User: The target is a leucine-rich repeat domain-containing protein from Halieaceae, and the binder is an 85-residue minibinder.

Target: MPHQIRTVLSLLFTVLLTAACENYDFKVNDRVVYSPHPLFSDFDVPDQALRTCLEQAIADGVVTAVPRLTTLNCSHAGITDLSGLATFTGLTSLKLSSNNIRNLVELGALSSLVELYLDNNQIVDPVSLYQLPALRVVDLSGNPELQCPSSSGFLRLETVTMPRHCR

Starting design: SLDAIDRLPPPRDRDERRAKRIMKRLKRFIERQERRGGSMGDRRFHRRLRRYMRQLDKLPLKGKYYKDSTYRALNHADRILFANR

In silico complex, binder last:
Amino acid sequence: MPHQIRTVLSLLFTVLLTAACENYDFKVNDRVVYSPHPLFSDFDVPDQALRTCLEQAIADGVVTAVPRLTTLNCSHAGITDLSGLATFTGLTSLKLSSNNIRNLVELGALSSLVELYLDNNQIVDPVSLYQLPALRVVDLSGNPELQCPSSSGFLRLETVTMPRHCR
Amino acid sequence: SLDAIDRLPPPRDRDERRAKRIMKRLKRFIERQERRGGSMGDRRFHRRLRRYMRQLDKLPLKGKYYKDSTYRALNHADRILFANR
Repeated sequence: MPHQIRTVLSLLFTVLLTAACENYDFKVNDRVVYSPHPLFSDFDVPDQALRTCLEQAIADGVVTAVPRLTTLNCSHAGITDLSGLATFTGLTSLKLSSNNIRNLVELGALSSLVELYLDNNQIVDPVSLYQLPALRVVDLSGNPELQCPSSSGFLRLETVTMPRHCR
Repeated sequence: SLDAIDRLPPPRDRDERRAKRIMKRLKRFIERQERRGGSMGDRRFHRRLRRYMRQLDKLPLKGKYYKDSTYRALNHADRILFANR
């Protein structure tokens, strides 16, 4: 074979190998650690503590699209305002323990939530949670001003943890 | 990761010194469990994580850098507990 033909075939083979790698997420232990796609960034969250937590979770999970963020833990972050969290419609497990949260209206749009941890906040009115169709686990302990939900308030709870005054 | 602890400014008071000490011990404790190949779901390991978290949560930190670093350390420890519950 002429030298020029070998060189062209080698270059074509190298290009094909690199193109194939560009289309795959790279995983270690079934967790994505690299993706050729940009991280999801198209959201507006005015609470800086929540925004910082979301950005870190998106980076850590290599989240390139909304459905990929299914689990979020923003506990101990100093969060007060959940505005914009409804963007993340893929959330099934959400932990917001030990923040300064009062208003839960934003959570009413997260219809895929199965587990919700709101312990140690400033929650008064839990009504936004009553219509969450997939909710099975809720923790509302450590909310001293919580208006106690009635037994019919939650549709399909397996585990409910309430503050002492609601037990 | 907890590598941001190394970039903290020098502590200005007793509470910041305690916070830095506790966060460094917490970081080393987590790293030791990882190096041993120990289960991150182990009950003794979880109990010790919660003890570190309580020690940090008690500190009345006022400065932004130590307060933010303590929040990140508490969240990191809680992520381990939550992922391995």

How does this design sit on the target?

Reply: It binds mainly through its fourth helix. Binder Y71 and L74, with M53 from the third helix, gather around target loop residue H76, while binder N75, D78 and R79 hydrogen-bond to target N73. Binder F82 lies against the target's strands, and binder D78, R79 and R85 form salt bridges with target K95, D60 and E115, respectively. All structures and binding effects here are computed, not measured.

Each variant is compared with the parent, the best design so far, and substitutions always refer to the binder.

User: What does D78R/R85K do?

Reply: Besides pairing with target K95, D78 hydrogen-bonds to target N73 and S75 and touches H76. R85, at the binder's tail, pairs with target E115. The variant is predicted to be severely damaging, with no reliable binding pose. A positive charge facing K95 is a plausible cause, though the two substitutions cannot be separated.

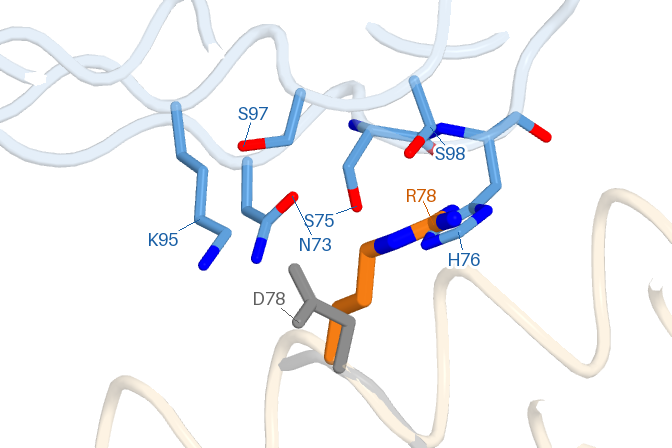
D78R overlaid on the parent's pose near target N73, S75, H76 and K95, with the old side chain gray, the new one orange and target residues blue. In every panel, a dashed line is a polar contact in that particular model; only those that persist from model to model count as bonds in the text.

User: And D78S/R85Y?

Reply: This replaces the same partners of target K95 and E115 with neutral residues. It is predicted to diminish binding sharply, leaving the binder's placement uncertain. That suggests losing these contacts is costly even without a charge reversal.

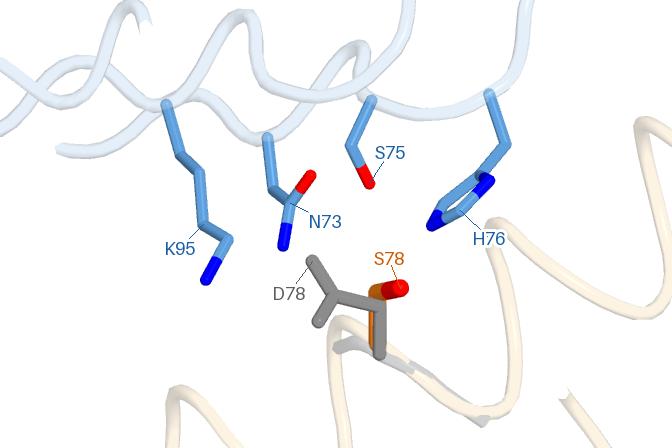
D78S overlaid on the parent's pose, with target N73, S75, H76 and K95.

User: How does L74K/N75H fare?

Reply: Binder L74 rests against target H76, and binder N75 hydrogen-bonds to target N73 and S75, including their backbones. The pair is predicted to destabilize the complex greatly. No dependable pose emerges, but histidine may not reproduce the amide's bonding geometry, and lysine puts charge into a packing site.

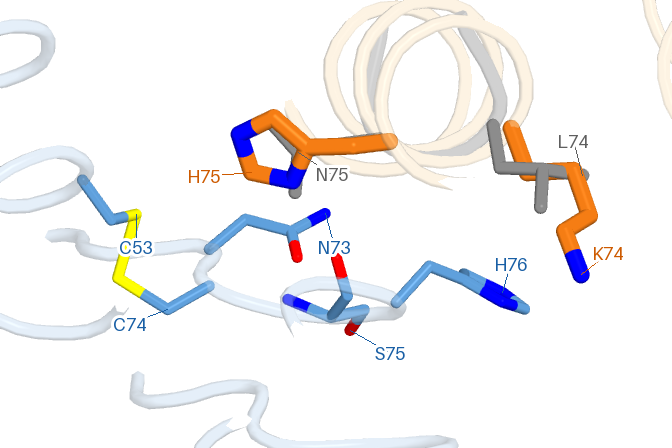
L74K/N75H beside target N73, C74, S75 and H76.

User: What about R79K/F82R?

Reply: R79 pairs with target D60 and hydrogen-bonds to the backbone of target N73, while F82 lies on target K95 and Y117. Binding is predicted to diminish steeply, and the new contacts cannot be assigned. Lysine may not span both of arginine's partners, and R82 could repel target K95.

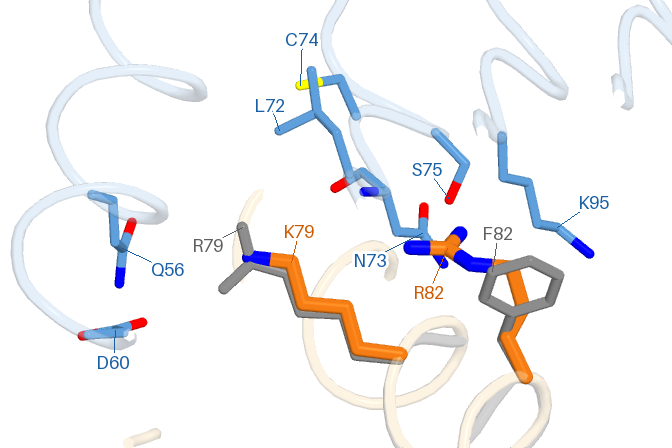
R79K/F82R overlaid on the parent's pose near target D60, N73 and K95.

User: What happens with Y71H?

Reply: Y71, in the fourth helix, leans on the target loop at H76, A77 and G78. Histidine is predicted to boost binding, so Y71H joins the parent. It stays against A77 and gains a hydrogen bond to that residue's backbone. A smaller polar ring may suit the loop better.

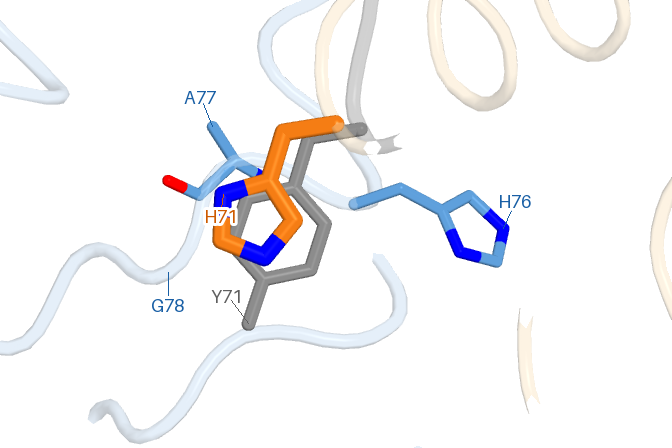
Y71H against target H76, A77 and G78.

User: And histidine at another site, R79H?

Reply: In this parent, R79 pairs with target D60 and lies along target N73. The substitution is predicted to be damaging. H79 only grazes N73 and the salt bridge disappears, probably because histidine is shorter and mostly uncharged.

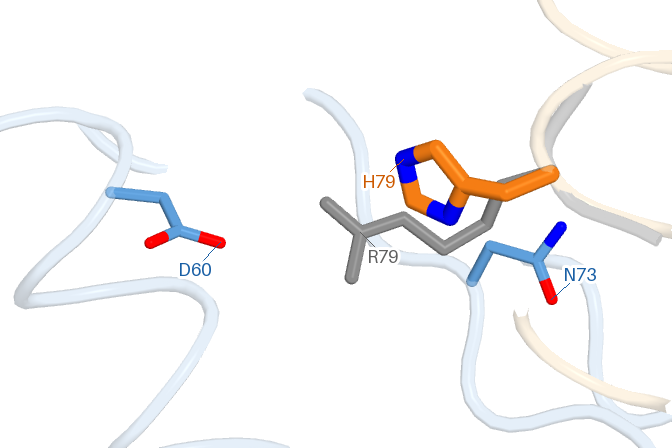
R79H with target D60 and N73.

User: What does R79M/R85M give?

Reply: These arginines are the partners of target D60 and E115. Replacing both is predicted to destabilize the complex severely, and no trustworthy pose results. Methionine is long but neutral, so the loss of both charge pairs is the likely reason.

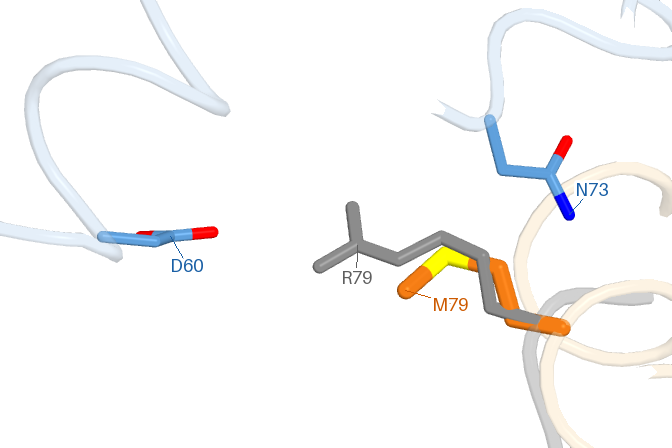
R79M with target D60 and N73.

User: How about D78T alone?

Reply: Binder D78 hydrogen-bonds to target N73, touches H76 and pairs with K95. Threonine is predicted to be highly damaging, and the binder cannot be placed with confidence. This isolates the importance of position 78. Threonine lacks the negative charge, and its branched side chain may also sit poorly in the helix.

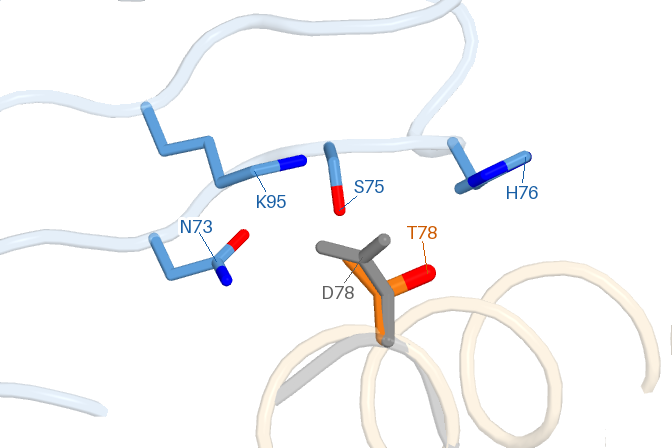
D78T overlaid on the parent's pose near target N73, S75, H76 and K95.

User: What comes of K64R/R85K?

Reply: K64, early in the fourth helix, brushes target Q48, and R85 pairs with target E115. The swap is predicted to diminish binding. R64 makes no lasting contact, and K85 hydrogen-bonds to target Y117 instead of pairing with E115. The lost salt bridge may contribute, although neither substitution appears alone.

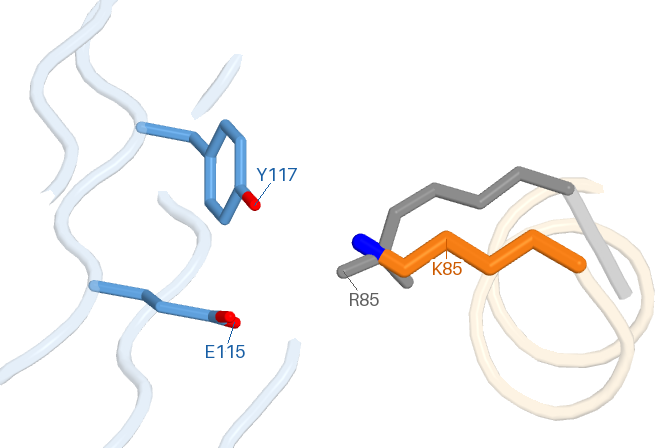
R85K with target E115 and Y117.

User: And F82W/R85Q?

Reply: F82 covers target K95 and Y117, near the bridge between binder R85 and target E115. This variant is predicted to be tolerated, about level with the parent, which stays unchanged. W82 keeps phenylalanine's contacts and extends to target T71, N73 and S93, while Q85 has no steady partner. Broader packing may offset the missing salt bridge.

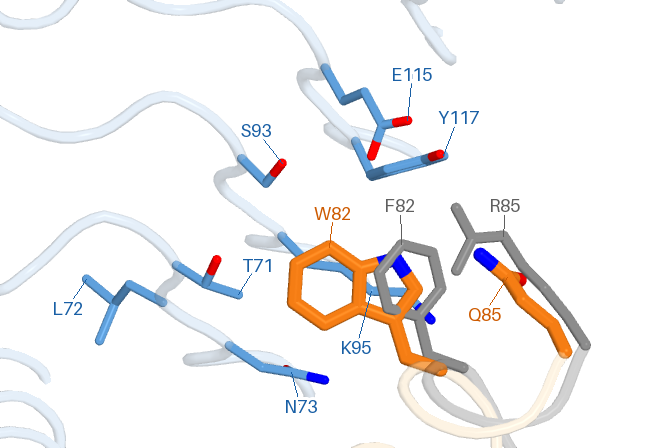
F82W/R85Q with target T71, N73, S93, K95, E115 and Y117.

User: What about R72L/F82W?

Reply: Binder R72, in the fourth helix, has no consistent target contact, and F82 again rests on target K95 and Y117. Together the substitutions are predicted to stabilize the complex, and both are carried forward. Binder L72 lightly touches target T52 and Q56, while W82 spreads over target T71, N73, S93, K95 and Y117. The larger ring plausibly pays off with R85 retained, though the leucine may also help.

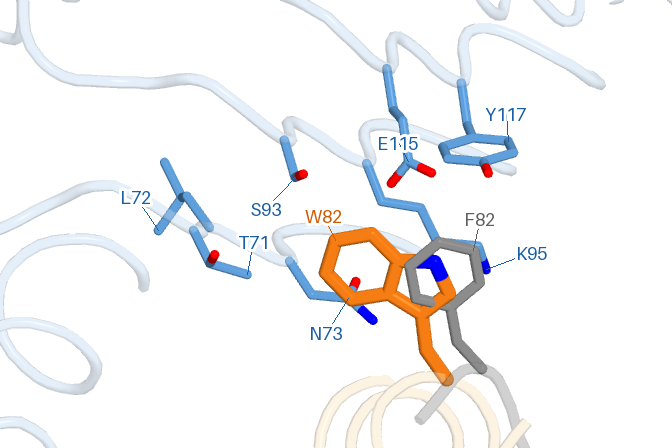
F82W against target T71, N73, S93, K95 and Y117.

User: How does N75L/W82V compare?

Reply: Binder N75 hydrogen-bonds to the target backbone at N73 and S75, and W82 covers the strand surface just described. The combination is predicted to be very damaging and yields no reliable pose. Leucine's side chain cannot make those bonds and valine covers far less surface, so either could be responsible.

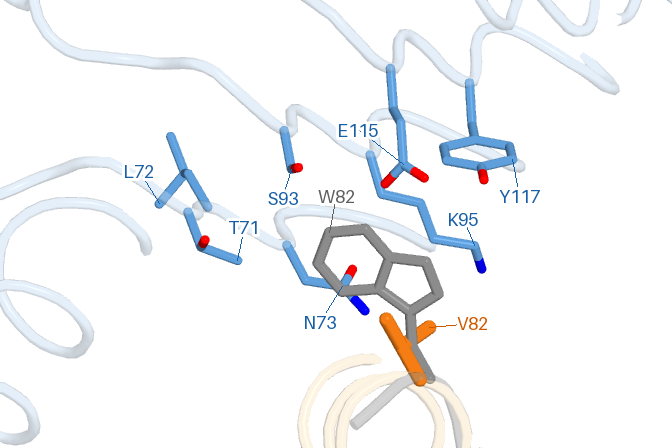
W82V overlaid on the parent's pose near target T71, N73, S93, K95 and Y117.

User: And D78V/R85W?

Reply: D78 engages target N73, H76 and K95, and R85 pairs with target E115. Binding is predicted to diminish greatly, with the binder's position unresolved. Neither hydrophobic replacement can form a salt bridge, and D78T suggests that losing the aspartate could be enough.

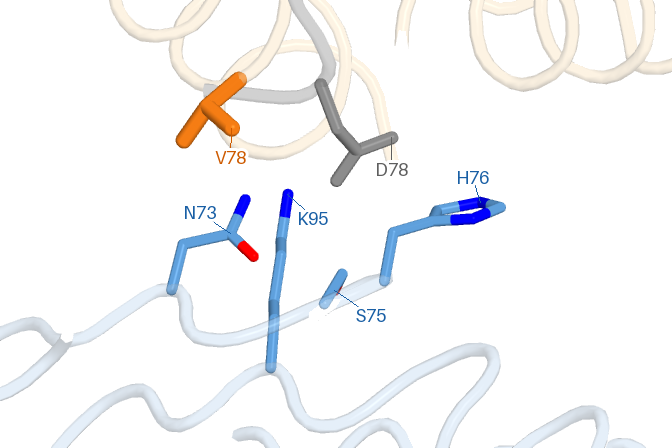
D78V beside target N73, S75, H76 and K95.

User: What does A4F/D57I do?

Reply: A4 sits in the binder's first helix and D57 in its third, and neither steadily touches the target. The pair is predicted to be advantageous and enters the parent. F4 still has no lasting contact and I57 only skims target H76, so the contacts do not readily explain the gain.

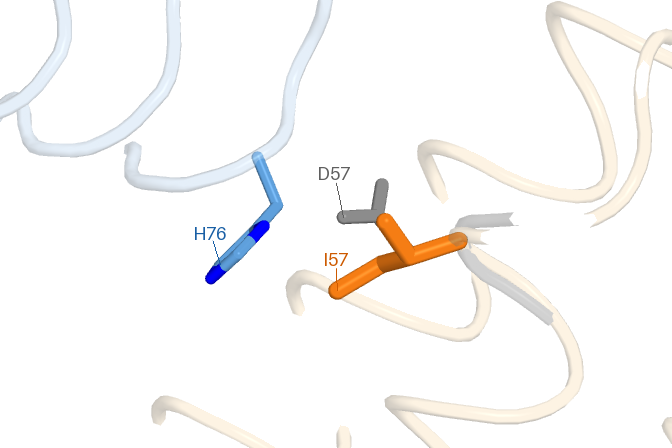
D57I near target H76.

User: What about W82D?

Reply: W82 lies across target T71, N73, S93, K95 and Y117. Aspartate is predicted to destabilize the complex strongly. D82 hydrogen-bonds to N73 and pairs with K95, and binder D78 gains a hydrogen bond to target S75. However, the broad packing is gone, as is binder R85's bridge to target E115. The new polar contacts apparently cannot compensate.

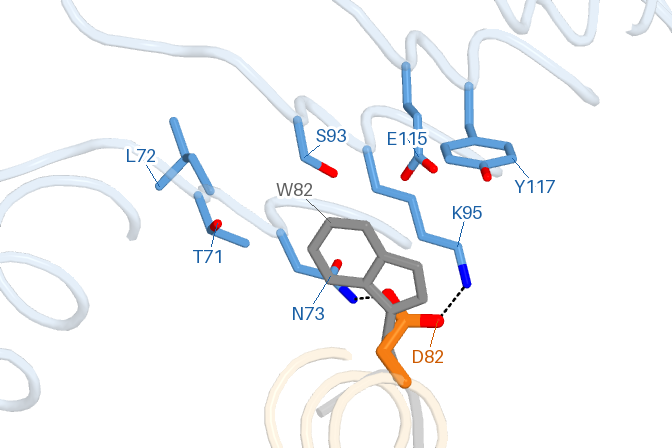
W82D with target T71, N73, S93, K95, E115 and Y117.

User: Which design ranks best overall?

Reply: The one carrying A4F/D57I/Y71H/R72L/F82W. Together these are predicted to boost binding greatly over the start, with a confidently modelled interface.

Its sequence is: SLDFIDRLPPPRDRDERRAKRIMKRLKRFIERQERRGGSMGDRRFHRRLRRYMRQLIKLPLKGKYYKDSTHLALNHADRILWANR

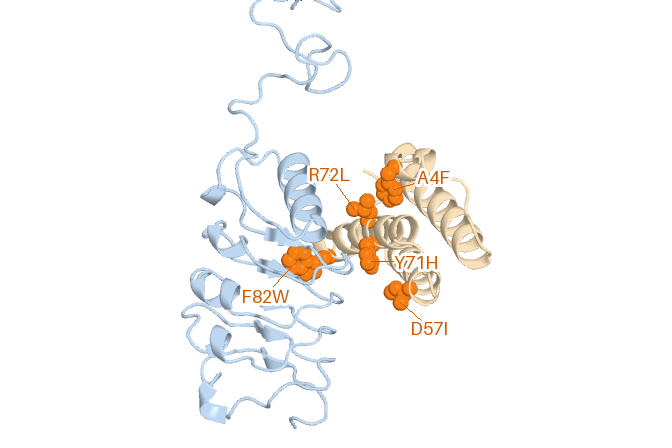
The whole final complex, with the target pale blue, the binder pale orange and side chains that differ from the start as orange spheres.

User: What does this target want from a binder?

Reply: The predictions favor a helix with a polar center and packing on either side. In the center, binder N75 offers an amide to the target backbone, D78 a carboxylate to target N73 and K95, and R79 a long positive side chain to target D60. Binder R85 pairs with target E115, though its loss is tolerated alongside F82W.

On one side, they favor a large aromatic at binder position 82, spread over the target's strands. On the other, they prefer histidine to tyrosine at binder position 71, with hydrophobic M53 and L74 also meeting target H76. H71 packs against that loop in the final model without its earlier hydrogen bond, so fit may matter more than that bond. R72L, A4F and D57I are supported only in combinations.

The predictions argue against replacing D78, shortening or neutralizing R79, and putting small or charged residues at position 82. Changing L74 or N75 also looks risky, though that evidence comes only from paired substitutions.